# A nanobody against a bacterial plasmid stabilization protein

The nanobody covered a stretch of β-strands and neighbouring loops on its target, a bacterial plasmid stabilization system protein. This surface combined a hydrophobic patch and an exposed tyrosine with charged lysine and glutamate side chains.

Target sequence: MLEIGFKPSFIKQFKQLEKDLRQEVEEKIELLKDKRNHATLKVHKLHGPLPGYWSFSVNYKTKIVFEQSGNEIVLLAIGNHDVYKN

Starting nanobody: EVQLVESGGGLVKPGGSLRLSCAASGFTLDDFHSAWFRQAPGKEREFVSAILVSGRTNYADSVKGRFTISRDNAKNSLYLQMNSLRAEDTAVYYCAAPGPYFADGEWETTLVWGQGTLVTVSS

Predicted starting complex, target first:
């Protein structure tokens, strides 16, 4: 099982999400801990000049960028159109 | 606004050392992967070293054991310590960050680049 870490800025974003989306994010993070779920989560490496950025899908509108190294994942940021409270 | 400013370049003899600095403004450097790239005249910009959000480091094979990347979060600055310099290290060195950003339903990895600092290794 992979170990999951969180950037403080990720936690701030997470707390600003609507309740249903927060719950969905939590469920997908639990799935992410097991590499067997990575295909379903659409885990993939981002293209570009910097190494070490990965993404997974929470749902069709919401994707999380993270770094992965060895047995560790650090969640960096949440991307979504218009999902933050207020 | 988001800016990266490199400094510390200069002329140095083979076997010498230089320390490059990159001051970041408009964003927190610690929230992103950061990197050094270099470009010699007539060549494509090439990867030198990166430091990930976790603090893990990566190096191009050509610089392993000679160059060290580091970050000072209090100063919001990225560094490259270059030891045992060789003529082939002559290049303009660039720092790059913040990327990635989210647009149109996808994460993009477009980077902000600094202006570059020239390192010349010559007798």
């Amino acid at each position: 099982m992979l170990e999951i870490g969180f950037k403080p800025s990720f936690i701030k974003q997470f707390k600003q999400l609507e309740k249903d989306l927060r719950q969905e994010v939590e469920e997908k993070i639990e799935l992410l801990k097991d590499k067997r779920n990575h295909a379903t989560l659409k885990v993939h490496k981002l293209h570009g000049p910097l190494p070490g950025y990965w993404s997974f899908s929470v749902n069709y509108k919401t994707k999380i960028v993270f770094e992965q190294s060895g047995n560790e994942i650090v969640l960096l940021a949440i991307g979504n159109h218009d999902v933050y409270k207020n | 606004e988001v800016q990266l400013v490199e400094s510390g370049g200069g002329l140095v003899k083979p076997g010498g050392s230089l320390r490059l600095s990159c001051a970041a403004s408009g964003f927190t450097l610690d929230d992103f992967h950061s990197a050094w790239f270099r470009q010699a005249p007539g060549k494509e910009r090439e990867f030198v070293s990166a430091i990930l959000v976790s603090g893990r480091t990566n190096y191009a094979d050509s610089v392993k054991g000679r160059f060290t990347i580091s970050r000072d979060n209090a100063k919001n600055s990225l560094y490259l310590q270059m030891n045992s310099l060789r003529a082939e290290d002559t290049a303009v060195y660039y720092c790059a960050a913040p990327g990635p950003y989210f647009a149109d339903g996808e994460w993009e990895t477009t980077l902000v680049w600094g202006q570059g600092t020239l390192v010349t290794v010559s007798s």

All structures and binding effects here were computed rather than measured, so they may be mistaken. Numbering runs sequentially along each chain, without an antibody scheme. In each round, a script made substitutions in the template, meaning the best nanobody so far.

## The CDR loops across the target's strands

Round 1 changed F to Y at position 102 and W to R at position 107, both in CDR3. F102 had rested on target K63, G79 and N80. W107 had lain against target L46, K63 to V65 and A77 to G79, with a hydrogen bond to the K63 backbone. By the model, the variant was less likely to bind. It had no reliable pose. Placing a charge on a largely nonpolar patch was a plausible cause, though the two substitutions could not be separated.

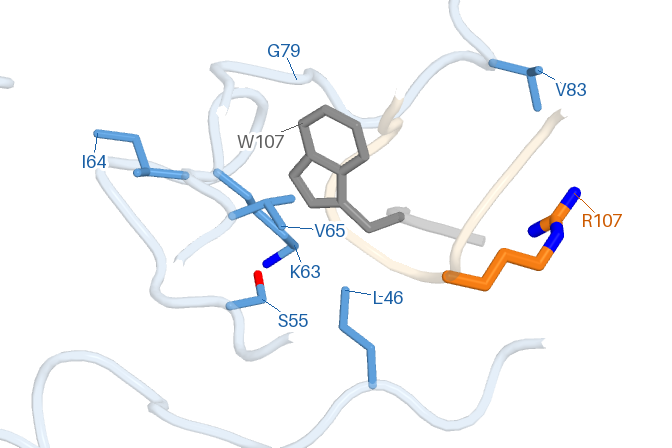
W to R at position 107 near target L46, K63 and V65, with the old side chain gray, the new one orange and target residues blue. Throughout, dashed lines are the polar contacts of just the one model drawn; the description keeps to bonds found in a majority of the models.

Round 2 made two substitutions in CDR1, F to L at position 32 and H to N at position 33. F32 had only grazed target Y53, whereas H33 had contacted target G52, Y53 and E67 and hydrogen-bonded to the first two. The predicted likelihood of binding fell, and no trustworthy placement emerged. Asparagine may have covered less surface than the histidine ring, or leucine may have supported the loop less well.

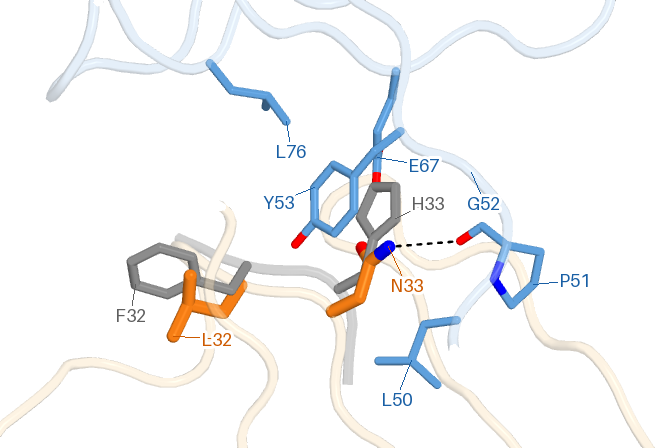
F to L at position 32 and H to N at position 33, beside target G52, Y53 and E67.

Round 3 combined A to F at position 35 with G to P at position 105. A35 had brushed target L50, and the backbone of G105 had hydrogen-bonded to target K63. The model judged this pair less likely to bind and could not settle on a complex. Phenylalanine needs much more room than alanine, and proline restricts a backbone that glycine leaves free, so either could have disturbed the fit.

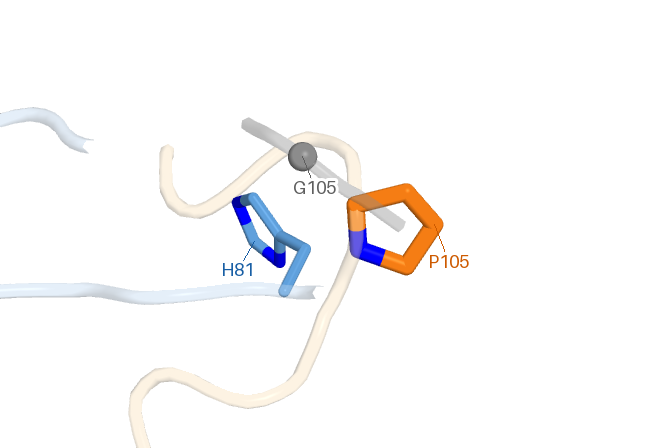
G to P at position 105, near target H81.

In round 4, the substitutions were L to Y at position 52 and F to H at position 102. L52, in CDR2, had made glancing contact with target P51 and E67, while F102 had leaned on target K63, G79 and N80. Binding came out as less likely in the prediction, so the starting design remained the template. With the pose uncertain, crowding by tyrosine and the greater polarity of histidine were only possible explanations.

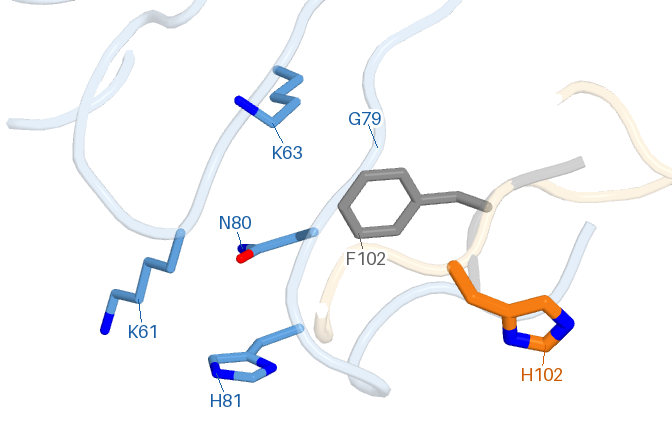
F to H at position 102, beside target K63, G79, N80 and H81.

## The flank of CDR3 and the CDR2 edge

Round 5 changed E to D at position 108, a CDR3 residue with no lasting target contact. The model rated the variant more likely to bind, and it became the template. D108 made no stable contact either, and two hydrogen bonds disappeared: binder P98 to target Y53, and binder W107 to target K63. The contacts did not explain the gain.

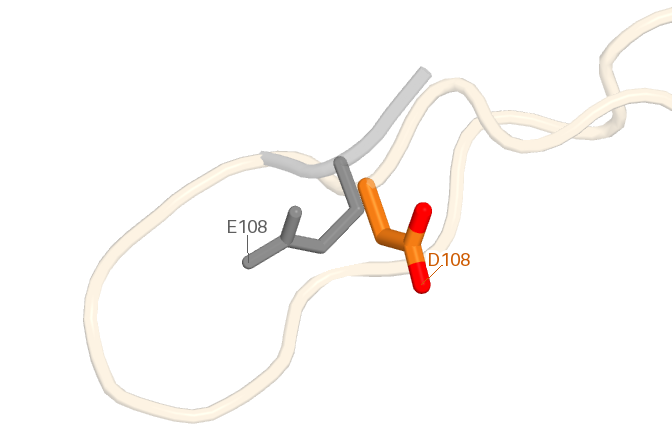
E to D at position 108, with no target residue close enough to draw.

Round 6 paired L to R at position 52 with R to S at position 56. In this template, L52 had sat against target E67. R56 had formed salt bridges with target E67 and E72 and a hydrogen bond with S69. The pair was far less likely to bind, by the model, and gave no dependable pose. Removing an arginine from that acidic edge could have been costly, although this round alone could not assign the blame.

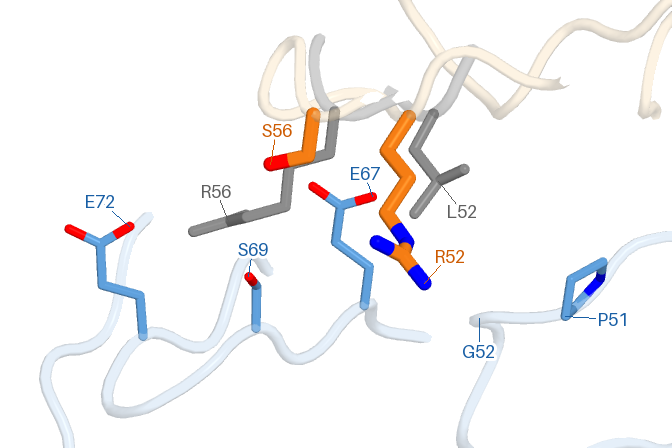
L to R at position 52 and R to S at position 56, near target E67, S69 and E72.

## CDR3 around target Y53 and K63

Round 7 changed P to D at position 98, where the proline no longer held any consistent target contact. Predicted binding became far more likely, and the substitution was carried forward. D98 packed against target L50 and made a backbone hydrogen bond to Y53. Binder P100, E106 and W107 gained contacts with target V65, K63 and S55, respectively, while binder H33 let go of target G52 and binder F102 of target K63. Since no new salt bridge appeared, the benefit may have come from freeing the backbone of proline's ring and letting CDR3 settle.

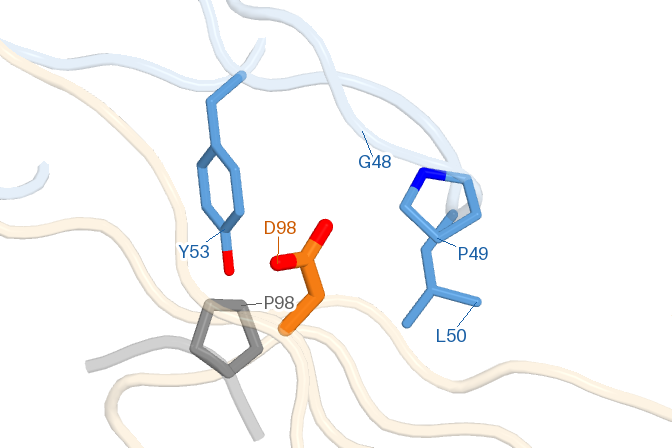
P to D at position 98, beside target P49, L50 and Y53.

Next door, round 8 changed G to W at position 99, where glycine had scarcely reached target Y53. This left the nanobody far less likely to bind, by the model. No convincing complex was found, but the large, rigid indole may have been too much for this part of the loop to accommodate.

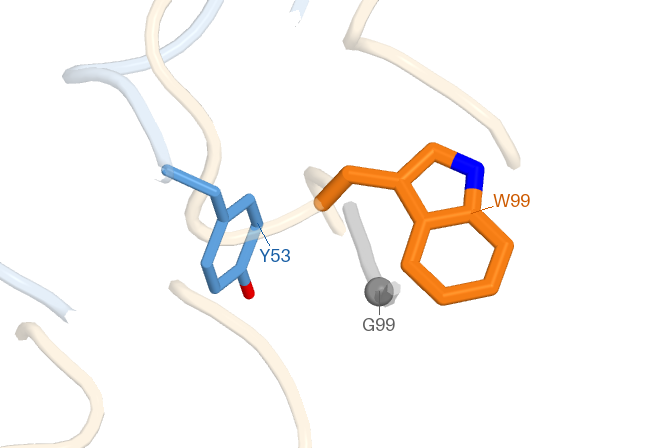
G to W at position 99 near target Y53, with the variant laid onto the earlier design's pose.

Round 9 brought D to W at position 31 together with D to L at position 98. D31 had formed a salt bridge with target K7, and D98 had engaged target L50 and Y53. The computed chance of binding dropped steeply, and the pose was unresolved. Tryptophan could not have kept the charge pair, and leucine might have reshaped the base of CDR3. Either or both could have mattered.

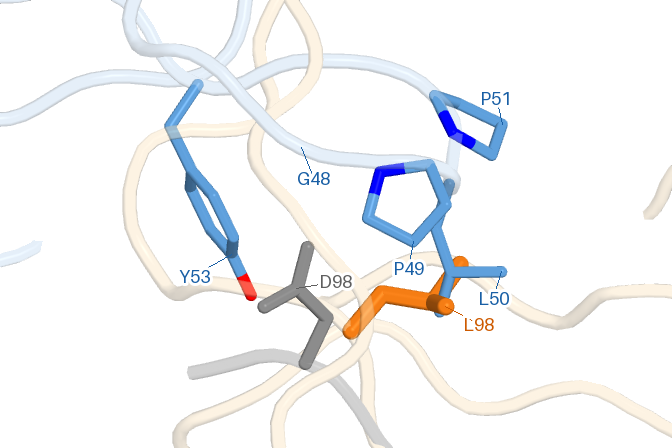
D to L at position 98 near target L50 and Y53, with the variant laid onto the earlier design's pose.

Round 10 changed F to Q at position 102 and W to Y at position 107. F102 had covered target G79, N80 and H81. W107 had spanned the patch around target L46, V65 and I78, with its hydrogen bond to the K63 backbone back in place. The model found the variant far less likely to bind and could not place it reliably. Both substitutions reduced nonpolar surface, which probably left this part of the target poorly covered.

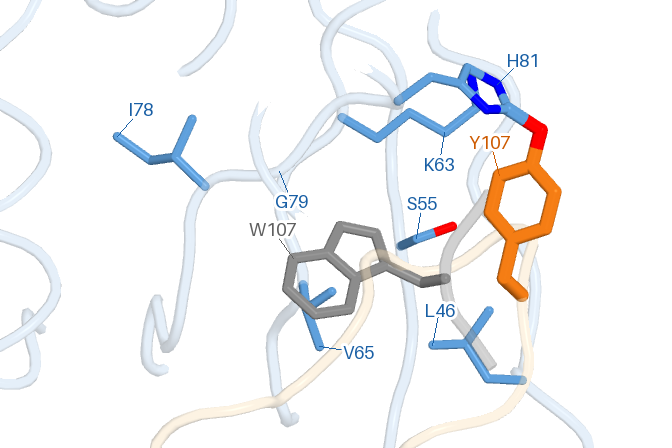
W to Y at position 107, among target L46, K63, V65 and I78.

## The side bearing target E67 and K7

Round 11 tried L to R at position 52 alone. The leucine had rested on target P51 and E67. By the model, binding was about as likely as before, and the template was kept. R52 lay against target E67 and hydrogen-bonded to the Q68 backbone, perhaps an even trade for the P51 contact. This pointed to the loss of binder R56 as the likelier problem in round 6, although the template had changed since then.

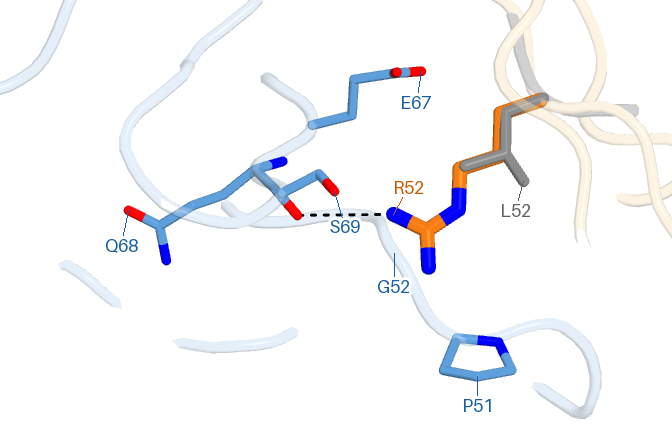
L to R at position 52, beside target P51, E67 and Q68.

Round 12 combined D to W at position 31 with A to Q at position 97. D31 had paired with target K7, and A97 had lightly touched target L50. The result was a design predicted to be far less likely to bind. W31 only skimmed target K7, and Q97 found no steady partner. Binder D30 gained a backbone hydrogen bond to target K7 and binder F47 reached target L50, while binder W107 lost target S55. The missing salt bridge was a reasonable suspect, as in round 9, but position 31 was never changed alone.

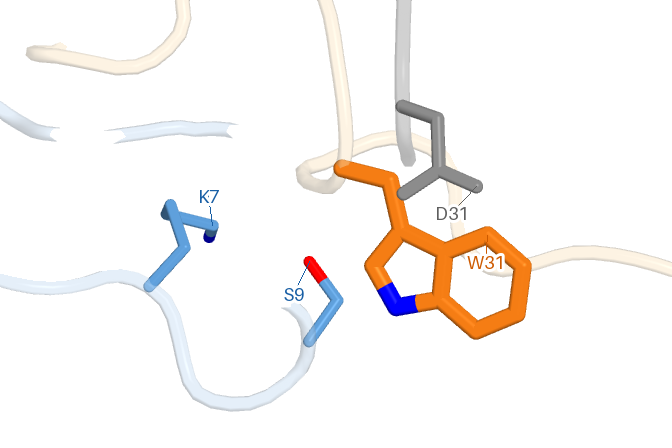
D to W at position 31, near target K7 and S9.

Round 13 joined L to R at position 52 with G to I at position 99. L52 had contacted target P51 and E67, and G99 had just grazed target Y53. This variant was more likely to bind, by the model, and both substitutions entered the template. R52 packed against target E67, while I99 had no persistent target contact. Binder H33, F47 and F102 picked up target G52, L50 and K63, respectively. Binder W107 lost target S55, and binder T109 lost its hydrogen bond to the target H47 backbone.

Because R52 alone had been neutral on the same template, the gain seemed to need I99, by itself or with the arginine. Isoleucine, β-branched and smaller than tryptophan, may have steadied the loop without crowding it.

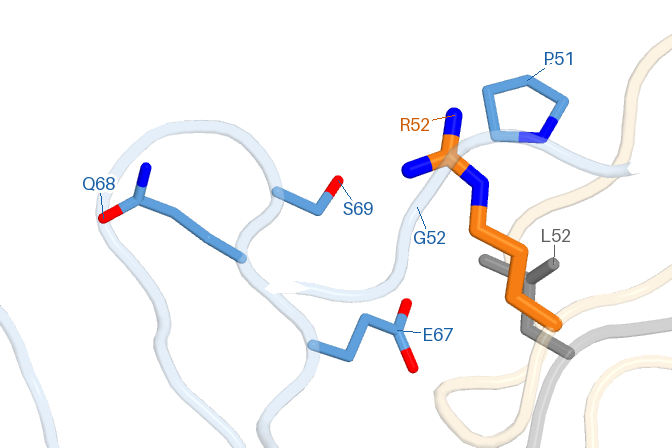
L to R at position 52, near target P51, E67 and S69.

## The target's L46 patch and E67 strand

Round 14 changed only W to L at position 107. The tryptophan had reached target L46, K63 to V65 and A77 to G79, and had hydrogen-bonded to the K63 backbone. The model made binding far less likely. L107 kept target L46, K63 and V65 but lost the rest, including the hydrogen bond. Elsewhere, binder E106 lost its salt bridge to target K63, and binder V53 its backbone hydrogen bond to target E67. New contacts from binder D31 to target S9 and binder L111 to target L50 did not compensate. Hydrophobicity alone was apparently insufficient, and the patch seemed to favor the indole's breadth and its hydrogen-bond donor.

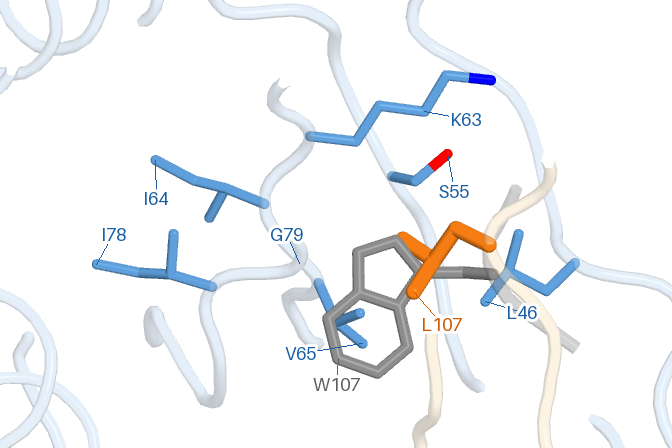
W to L at position 107, among target L46, K63, V65, I78 and G79.

In round 15, the substitution was T to F at position 109, where threonine had lain on target L46 and Y53. The predicted likelihood of binding hardly moved, so the template stayed. F109 kept those contacts and added target G48 and P49. Binder H33 and W107 gained hydrogen bonds, but binder R56 lost one, and binder P100 and E106 lost some packing. The larger ring's gains may have been offset by these shifts.

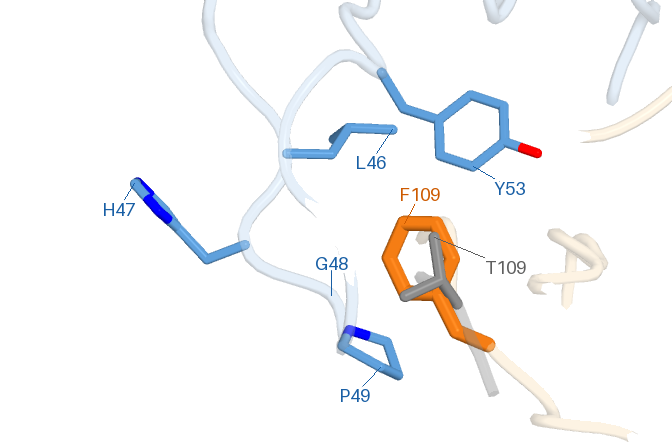
T to F at position 109, beside target L46, G48, P49 and Y53.

Round 16 changed R to N at position 52, where arginine had leaned on target E67. The variant was about equally likely to bind, by the model, and was not adopted. N52 still touched target E67 and hydrogen-bonded to S69, while binder R56 lost its own bond to that serine. Binder H33 traded packing on target E67 for hydrogen bonds to E67 and the P51 backbone, and binder V53 gained packing on E67. This polar edge seemed able to exchange partners at little cost.

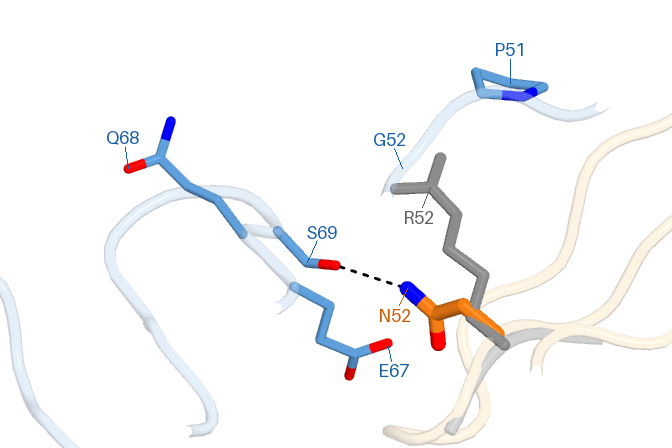
R to N at position 52, near target P51, E67 and S69.

## The whole interface

The best design was the template from round 13, which the model rated far more likely to bind than the start. It carried L to R at position 52, P to D at position 98, G to I at position 99 and E to D at position 108.

Final nanobody: EVQLVESGGGLVKPGGSLRLSCAASGFTLDDFHSAWFRQAPGKEREFVSAIRVSGRTNYADSVKGRFTISRDNAKNSLYLQMNSLRAEDTAVYYCAADIPYFADGEWDTTLVWGQGTLVTVSS

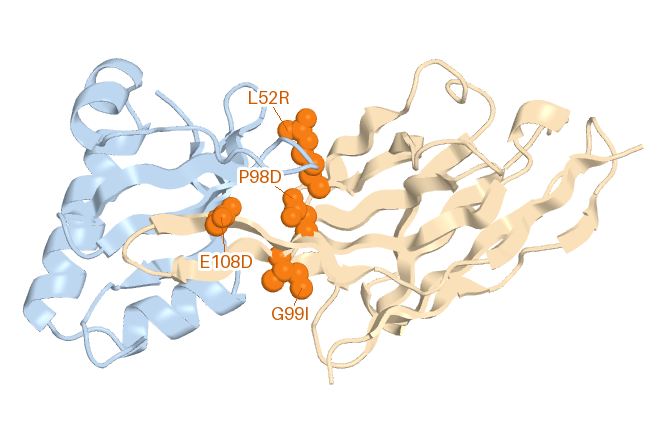
The whole final complex, with the target pale blue, the binder pale orange and side chains that differ from the start as orange spheres.

The predictions favored a tryptophan at binder position 107, spread over the target's L46, V65 and I78 patch, with binder F102 and E106 engaging target K63. They also favored aspartate over proline at 98, against target L50 and Y53. Binder D108 and I99 (the latter tested only with R52) were preferred despite making no steady target contact.

Around that core, the favored designs kept an acid at 31 for target K7, a histidine at 33 over target Y53, and an arginine at 56 by target S69. The evidence for these, as for binder F102, came only from paired substitutions. Position 52 accepted leucine, arginine or asparagine, and 109 accepted threonine or phenylalanine. The predictions argued most directly against shrinking 107 to leucine or putting tryptophan at 99, and more tentatively against removing the charges at 31 and 56.